# Tuning a minibinder against citrate lyase holo-[acyl-carrier protein] synthase

The target was citrate lyase holo-[acyl-carrier protein] synthase from Clostridia.

Target sequence: MNMIREISLQELLRARELRAARQKELINKYQACLISFMVNTPGKFKLTVLSKKIHDEGSKVLRETFEKEYIFPIYQEVHKKATGIESFILVNMDEIKLKKILVEIEDNHLLGRLFDFDVINKEYQNISRQTIKKRGRRCLLCKDQAAVCVRSQKHSYEELLEKINTISKEYFNMMSG

Starting binder: MTREEAFRAFDRFLERIAREAGLSDAFSGFRRFTLADLREFIRENGLSEAVVSELFFEYERFR

Here is the predicted structure of the unmutated complex.
């Protein structure tokens, strides 16, 4: 059982290093593109009841999308860490097409702004929204681009957490009814 | 250095990390910087680890 606890910046950066090393290892082993999936969880509490539910739902959405797009993962693994749940999925397909599919989920799903999908190609390059000529991620609280909101420091931490809770409760209530 | 000045310095640091990776946006830098990068940033700007931790989580809330 994983306990909710505060995570330090050092722990997060260490986890980032370990994550990158594992991703490179998997890409090298399977010679395929890698999808990295994590949930956007602002603040020092990364592994919570809510973040676990959101990660489970994002995983379900990915599986449903793979079925509809005739995408057949070669390999996948999940690491349930205090620094956040990390899901790695190896897929043998064009990285640009794959990134476009994942960006559609991020932009259009009700929880999509909470999903963080990275695509890393066989050359270990992260495929950005800029590479596929898509707009940056939108702010959760308003219609501005997230980058504009961060530089203006437009929204408080409390506003962000309340919005995440509201969106999540609405979504999961809809799914149960 | 004021909190606002420190935040802007952090934002410029992230943009530099992004550019070194061939990207143009600070969020790309935010996802990429290492402990070594962070320690250099701290040293260059005379900031404490505690202050930089606060800058990180303030920046993170909008990604």
């Amino acid at each position: 059982m994983n306990m909710i606890r505060e995570i330090s910046l050092q722990e997060l950066l260490r986890a980032r290093e370990l994550r990158a090393a594992r991703q490179k290892e998997l890409i090298n082993k399977y010679q395929a593109c890698l999808i990295s999936f994590m949930v956007n969880t602002p603040g020092k509490f990364k592994l919570t009841v809510l973040s676990k539910k959101i990660h489970d739902e994002g995983s379900k959405v990915l599986r449903e999308t793979f079925e509809k797009e005739y995408i057949f993962p070669i390999y996948q693994e999940v690491h349930k860490k205090a620094t956040g749940i990390e899901s790695f999925i190896l897929v043998n397909m064009d990285e640009i097409k794959l990134k476009k599919i994942l960006v559609e989920i991020e932009d259009n799903h009700l929880l999509g702004r909470l999903f963080d999908f990275d695509v890393i190609n066989k050359e270990y390059q992260n495929i950005s929204r800029q590479t596929i000529k898509k707009r940056g991620r939108r702010c959760l609280l308003c219609k501005d681009q997230a980058a504009v909101c961060v530089r203006s420091q437009k929204h408080s931490y409390e506003e962000l957490l309340e919005k995440i809770n509201t969106i999540s409760k609405e979504y999961f209530n809809m799914m149960s009814g | 250095m004021t909190r606002e000045e420190a935040f802007r310095a952090f934002d410029r640091f992230l943009e530099r990390i992004a550019r070194e990776a061939g990207l143009s946006d600070a969020f790309s830098g935010f996802r990429r910087f290492t402990l070594a990068d962070l320690r250099e940033f701290i040293r260059e700007n005379g900031l404490s680890e505690a202050v930089v931790s606060e800058l990180f989580f303030e920046y993170e809330r909008f990604r």

All structures and outcomes here are computed predictions, and none was tested experimentally.

## F to Y at position 30, Y to F at position 59

This pair was a probable wash in the model, so the starting design remained the baseline. Binder position 30 kept its backbone hydrogen bond to target R16, and position 59 still lay against target V150. Neither contact involved the hydroxyl being added or removed.

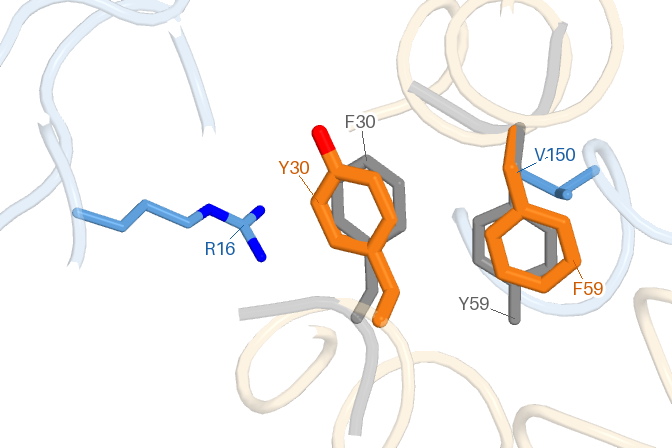
F to Y at 30 and Y to F at 59 beside target R16 and V150, with old side chains gray, new ones orange and target residues blue. Dashes in these pictures mark polar contacts in a single prediction; a bond that most other predictions lack is treated as absent in the text.

## F to W at position 7, R to Q at position 63

This mutant was predicted to associate more readily and became the baseline. In the binder's first helix, W7 covered target V150 and Q153, as the smaller ring had. At the C-terminus, R63 had hydrogen-bonded to target N40 but put a positive charge near target K46. Neutral Q63 removed that charge and made a backbone hydrogen bond to target R113. Relief of repulsion is plausible, though either substitution could have supplied the gain.

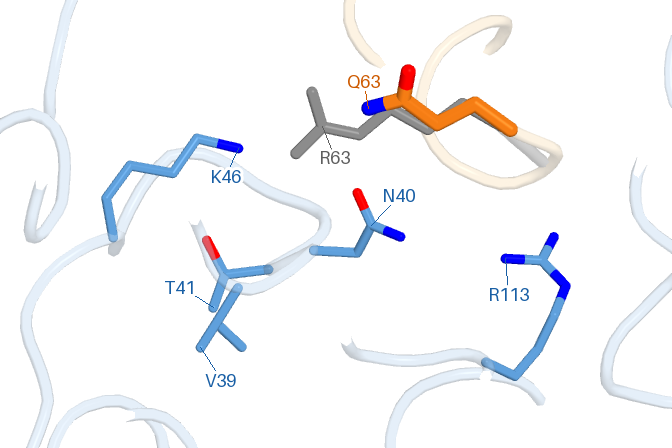
R to Q at 63, with target N40, K46 and R113.

## E to N at position 60, F to Y at position 62

Swapping these into the fourth helix gave a weaker predicted binder. Binder E60 had formed a salt bridge with target K46 and a hydrogen bond to the target's G43 backbone, whereas N60 managed only a hydrogen bond to K46. Y62 kept the old ring's contacts and added hydrogen bonds to the backbone of target K154 and H155, making the lost acid the likelier culprit.

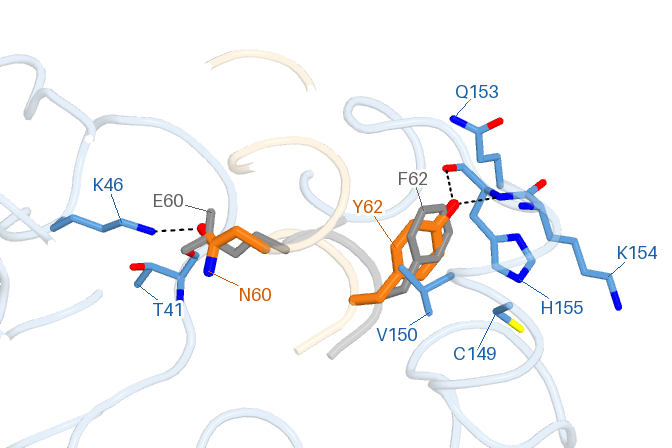
E to N at 60 and F to Y at 62, with target K46, K154 and H155.

## F to V at position 56, F to Y at position 57

These substitutions appeared to impair predicted binding severely. Both original fourth-helix rings had touched target L12, and neither replacement did. V56 still reached target L9, while Y57 stayed against target G43 and K44 and hydrogen-bonded to the target's I7 backbone. That polar bond probably could not repay the lost hydrophobic burial.

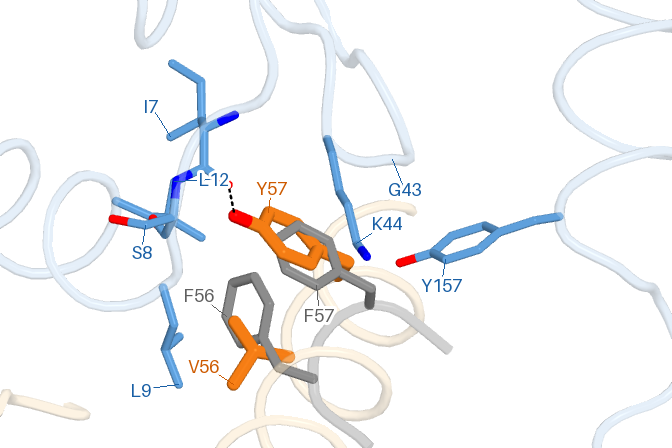
F to V at 56 and F to Y at 57, with target I7, L9, L12, G43 and K44.

## R to A at position 32, L to F at position 35

The model's verdict on this pair was a probable impairment. Binder R32 had only grazed target R16 and N126, so alanine gave up little. In the third helix, F35 kept leucine's contact with target L13 and extended to target Q10, while binder E49 lost its hydrogen bond to Q10. The ring may have crowded that spot, but its effect was not isolated.

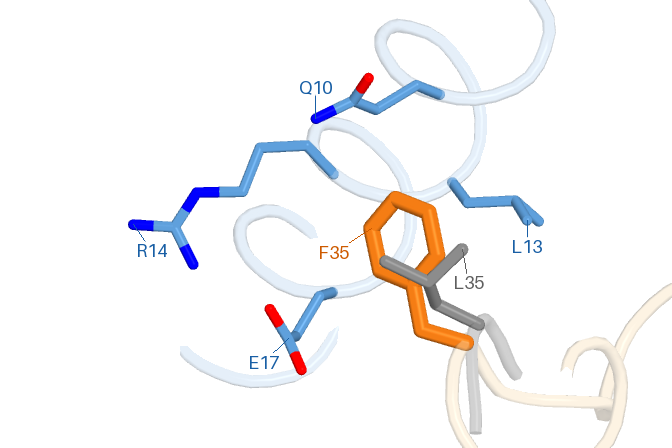
L to F at 35, with target Q10, L13, R14 and E17.

## L to H at position 23, R to I at position 31

The mutant associated far less readily in the prediction. The binder's loop residue L23 had been marginal, and H23 found no stable partner. R31, in the second helix, had formed salt bridges with target D116 and D118, while I31 offered only a backbone hydrogen bond to target R16. Leaving that acidic pair without its counter-charge was the likely cost.

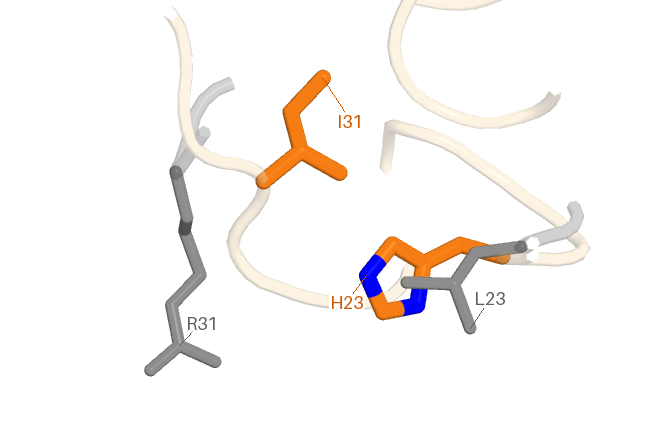
L to H at 23 and R to I at 31, with the old binder overlaid on the new pose and no target residue near enough to draw.

## D to Q at position 11, F to S at position 62

With these swapped in, predicted binding was about the same, and the baseline stood. Binder Q11 rested against target R151 in place of aspartate's salt bridge, and binder E15 lost its bridge to R151 too. S62 touched only target V150, where the ring had also covered C149, Q153 and H155. Binder F57 newly reached target I7 and binder E58 hydrogen-bonded to Q153, but the contacts do not fully explain the tolerance.

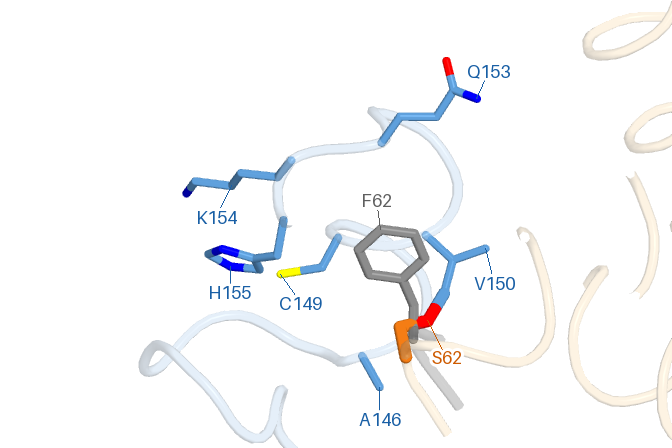
F to S at 62, with target C149, V150, Q153 and H155.

## S to R at position 53, R to H at position 61

This fourth-helix pair appeared to weaken computed binding sharply. Binder S53 had sat against target L9, whereas R53 brought a positive charge up to target K44. H61 kept target Y157 and L160 but lost arginine's contact with target S156 and its hydrogen bond to the target's H155 backbone. Repulsion at 53 is a reasonable suspect, though both may have contributed.

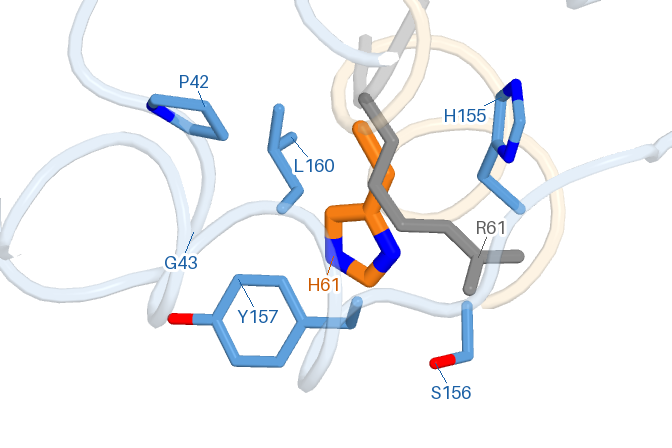
R to H at 61, with target H155, S156, Y157 and L160.

## R to I at position 31, F to Y at position 33

Here the prediction was a large impairment, and the binder could not be placed reliably. In the baseline, its R31 had paired with target D116 and D118, and its loop residue F33 had covered target L13 with a backbone hydrogen bond to target R16. A second heavy loss with I31 pointed to the arginine, although Y33 could not be cleared.

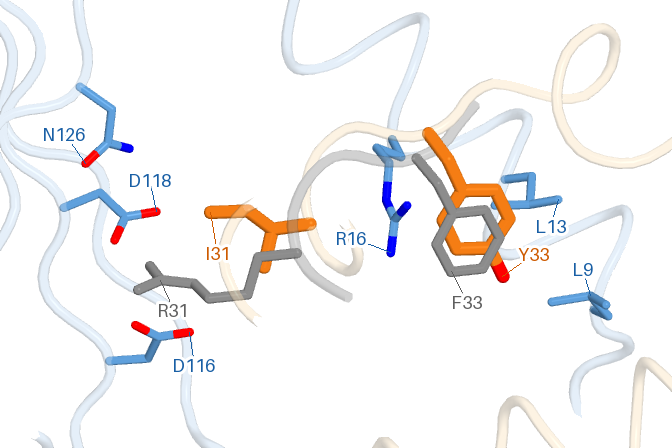
R to I at 31 and F to Y at 33, with target L13, R16, D116 and D118.

## F to M at position 56, R to Y at position 61

This mutant was modelled as associating much less readily. Binder M56 touched target L9 and L13 but, like valine, missed L12. Y61 spread onto target P42 and G43 while giving up the H155 backbone bond, and neighbouring binder E60 lost its hydrogen bond to G43. Either a flexible chain replaced F56 poorly, or the ring at 61 intruded, or both.

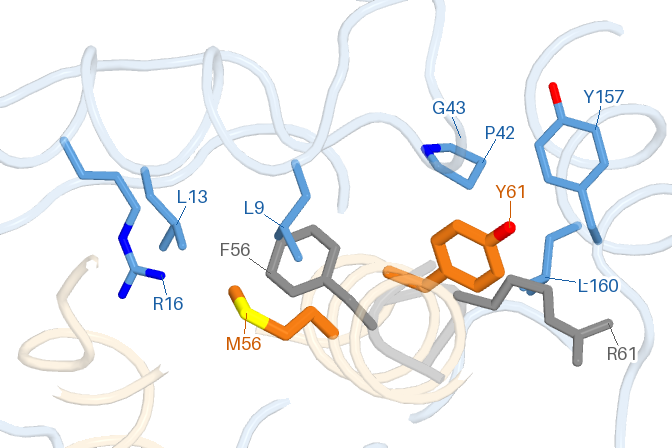
F to M at 56 and R to Y at 61, with target L9, L13, P42, G43 and Y157.

## R to W at position 8, F to W at position 33

Putting in both tryptophans left a weaker predicted binder. Binder W8 lay against target R151, which arginine had only brushed. W33 kept the backbone bond to target R16 but shifted from target L13 to L9, suggesting that the larger ring did not fit phenylalanine's place.

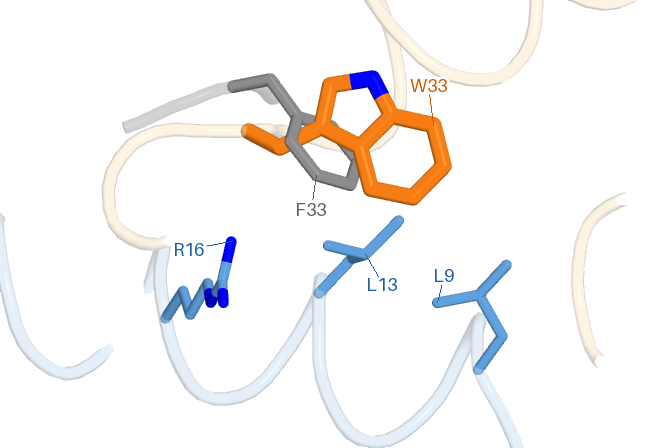
F to W at 33, with target L9, L13 and R16.

## D to Q at position 11, F to Y at position 62

Together these appeared to improve predicted binding, and both entered the baseline. Binder Q11 only skimmed target V150 and R151, and the salt bridges to R151 disappeared. Y62 kept the ring contacts with target C149, V150, Q153 and H155, adding hydrogen bonds to the K154 and H155 backbone and one from its own backbone to target R113.

The earlier Q11 mutant with S62 had merely tied, so tyrosine outperformed serine on the same background, presumably by combining burial with hydrogen bonding. This also strengthened the case against N60.

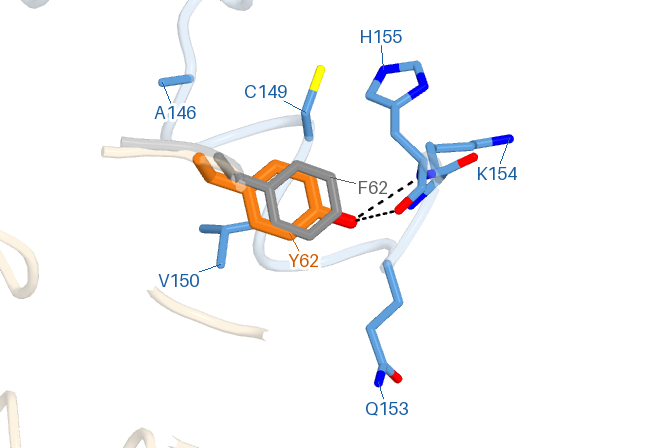
F to Y at 62, with target C149, V150, Q153, K154 and H155.

## E to D at position 15, R to A at position 61

This pair was a probable improvement in the model and was carried forward. Binder E15 no longer had a stable partner, and the shorter D15 restored a salt bridge to target R151. A61 gave up the bond to the target's H155 backbone but nestled against target P42, Y157 and L160, and binder Y62 now reached L160 too. A small residue may have allowed closer seating, though the restored bridge could also explain the gain.

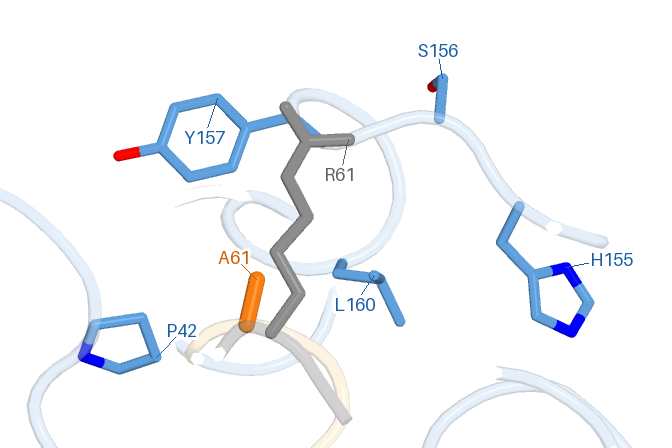
R to A at 61, with target P42, H155, Y157 and L160.

## F to Q at position 33, A to R at position 61

The resulting mutant was predicted to associate far less readily. Binder Q33 kept the backbone bond to target R16 but no longer covered target L13. R61 regained its bond to the target's H155 backbone and lost target P42. Since earlier baselines had accommodated R61, losing the ring at 33 probably did much of the damage.

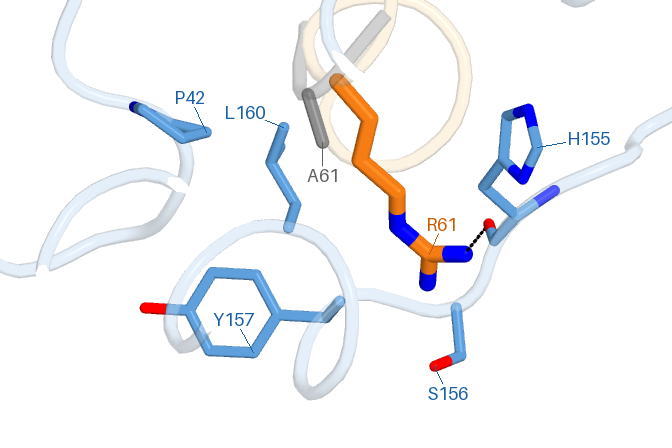
A to R at 61, with target P42, H155, Y157 and L160.

## F to I at position 27, Q to T at position 63

After these swaps the design was expected to bind much like the baseline, which was kept. In the binder's second helix, I27 held target A146 and A147 while losing V150, so a smaller hydrophobe apparently sufficed. T63 made the same bonds to target N40 and R113 as Q63, through its backbone.

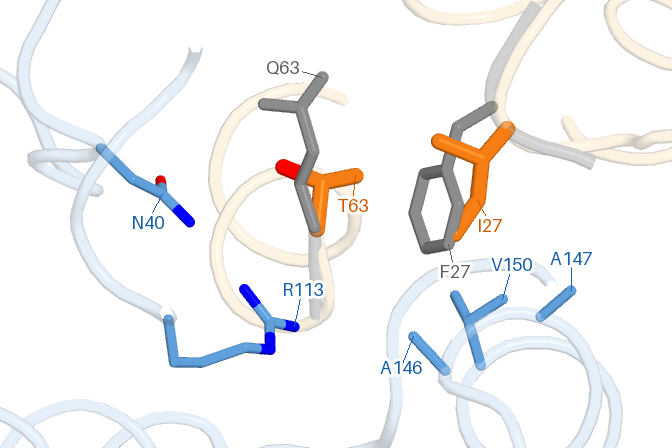
F to I at 27 and Q to T at 63, with target N40, R113, A146, A147 and V150.

## L to S at position 35, E to D at position 60

These appeared to impair binding in the model. Binder L35 had lain across target Q10, L13 and R14, but serine scarcely reached L13, and binder L38 lost that contact as well. D60 kept the salt bridge to target K46 without glutamate's contacts to P42 and G43. Both side chains were plausibly too short.

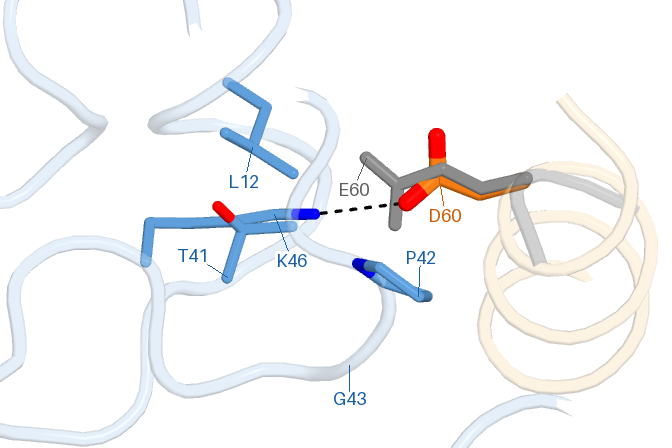
E to D at 60, with target P42, G43 and K46.

## D to G at position 25, E to V at position 58

The computed result was a probable wash, and neither substitution was kept. The binder's loop residue D25 had no consistent partner, and glycine only grazed target R151. V58 stayed against target Y157 but dropped glutamate's hydrogen bond to target Q153, suggesting that this bond was dispensable.

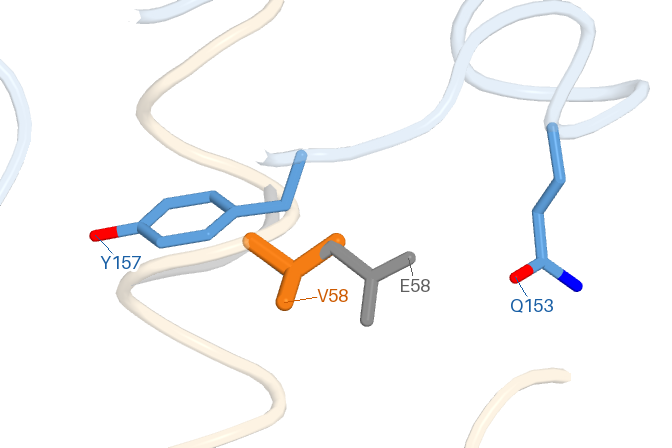
E to V at 58, with target Q153 and Y157.

## A to E at position 26, L to D at position 35

This mutant associated less readily in the prediction. In the binder's loop, E26 kept alanine's contact with target A147 and added a salt bridge to target R151. D35, however, largely withdrew from target Q10, L13 and R14, and binder E49 lost Q10. As with serine, uncovering this partly hydrophobic surface probably outweighed any gain.

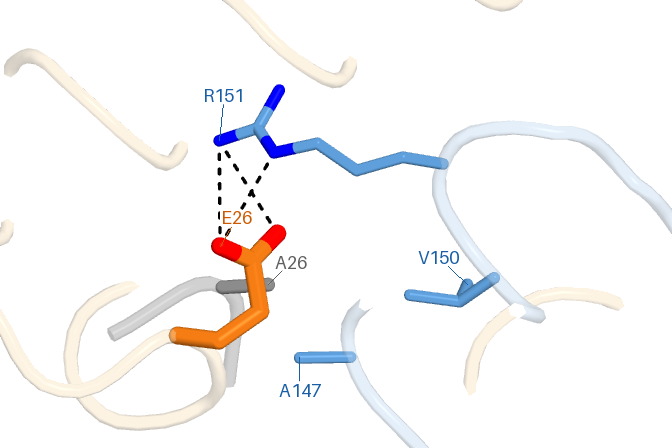
A to E at 26, with target A147, V150 and R151.

## The final design

The best design carried F to W at 7, D to Q at 11, E to D at 15, R to A at 61, F to Y at 62 and R to Q at 63. It was predicted to bind far better than the start, with a confidently modelled interface.

Final binder: MTREEAWRAFQRFLDRIAREAGLSDAFSGFRRFTLADLREFIRENGLSEAVVSELFFEYEAYQ

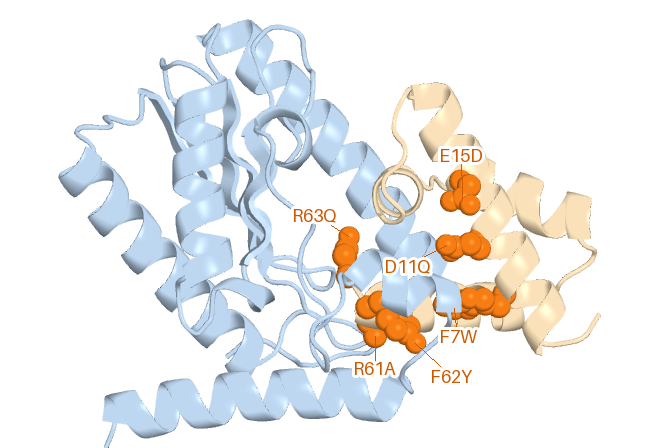
The whole final complex, with the target pale blue, the binder pale orange and side chains that differ from the start as orange spheres.

## What this target wants

Substitutions came in pairs, so these preferences are inferences. The predictions favored covering target L9, L12 and L13 with binder F33, L35, L38, F56 and F57. They also favored complementary charges: binder R31 against target D116 and D118, E60 against K46, and D15 against R151.

Around target V150, the preferred binder residues were W7, a hydrophobe at 27, and Y62, whose hydroxyl could reach the target backbone. A small residue at 61 and a neutral one at 63 accompanied gains, while positions 25, 30, 58 and 59 tolerated the changes tried.

The predictions argued against removing the charge at binder position 31 or 60, shortening E60, putting polar or bulkier residues at 33 or 35, replacing F56, or placing positive charge near target K44 and K46.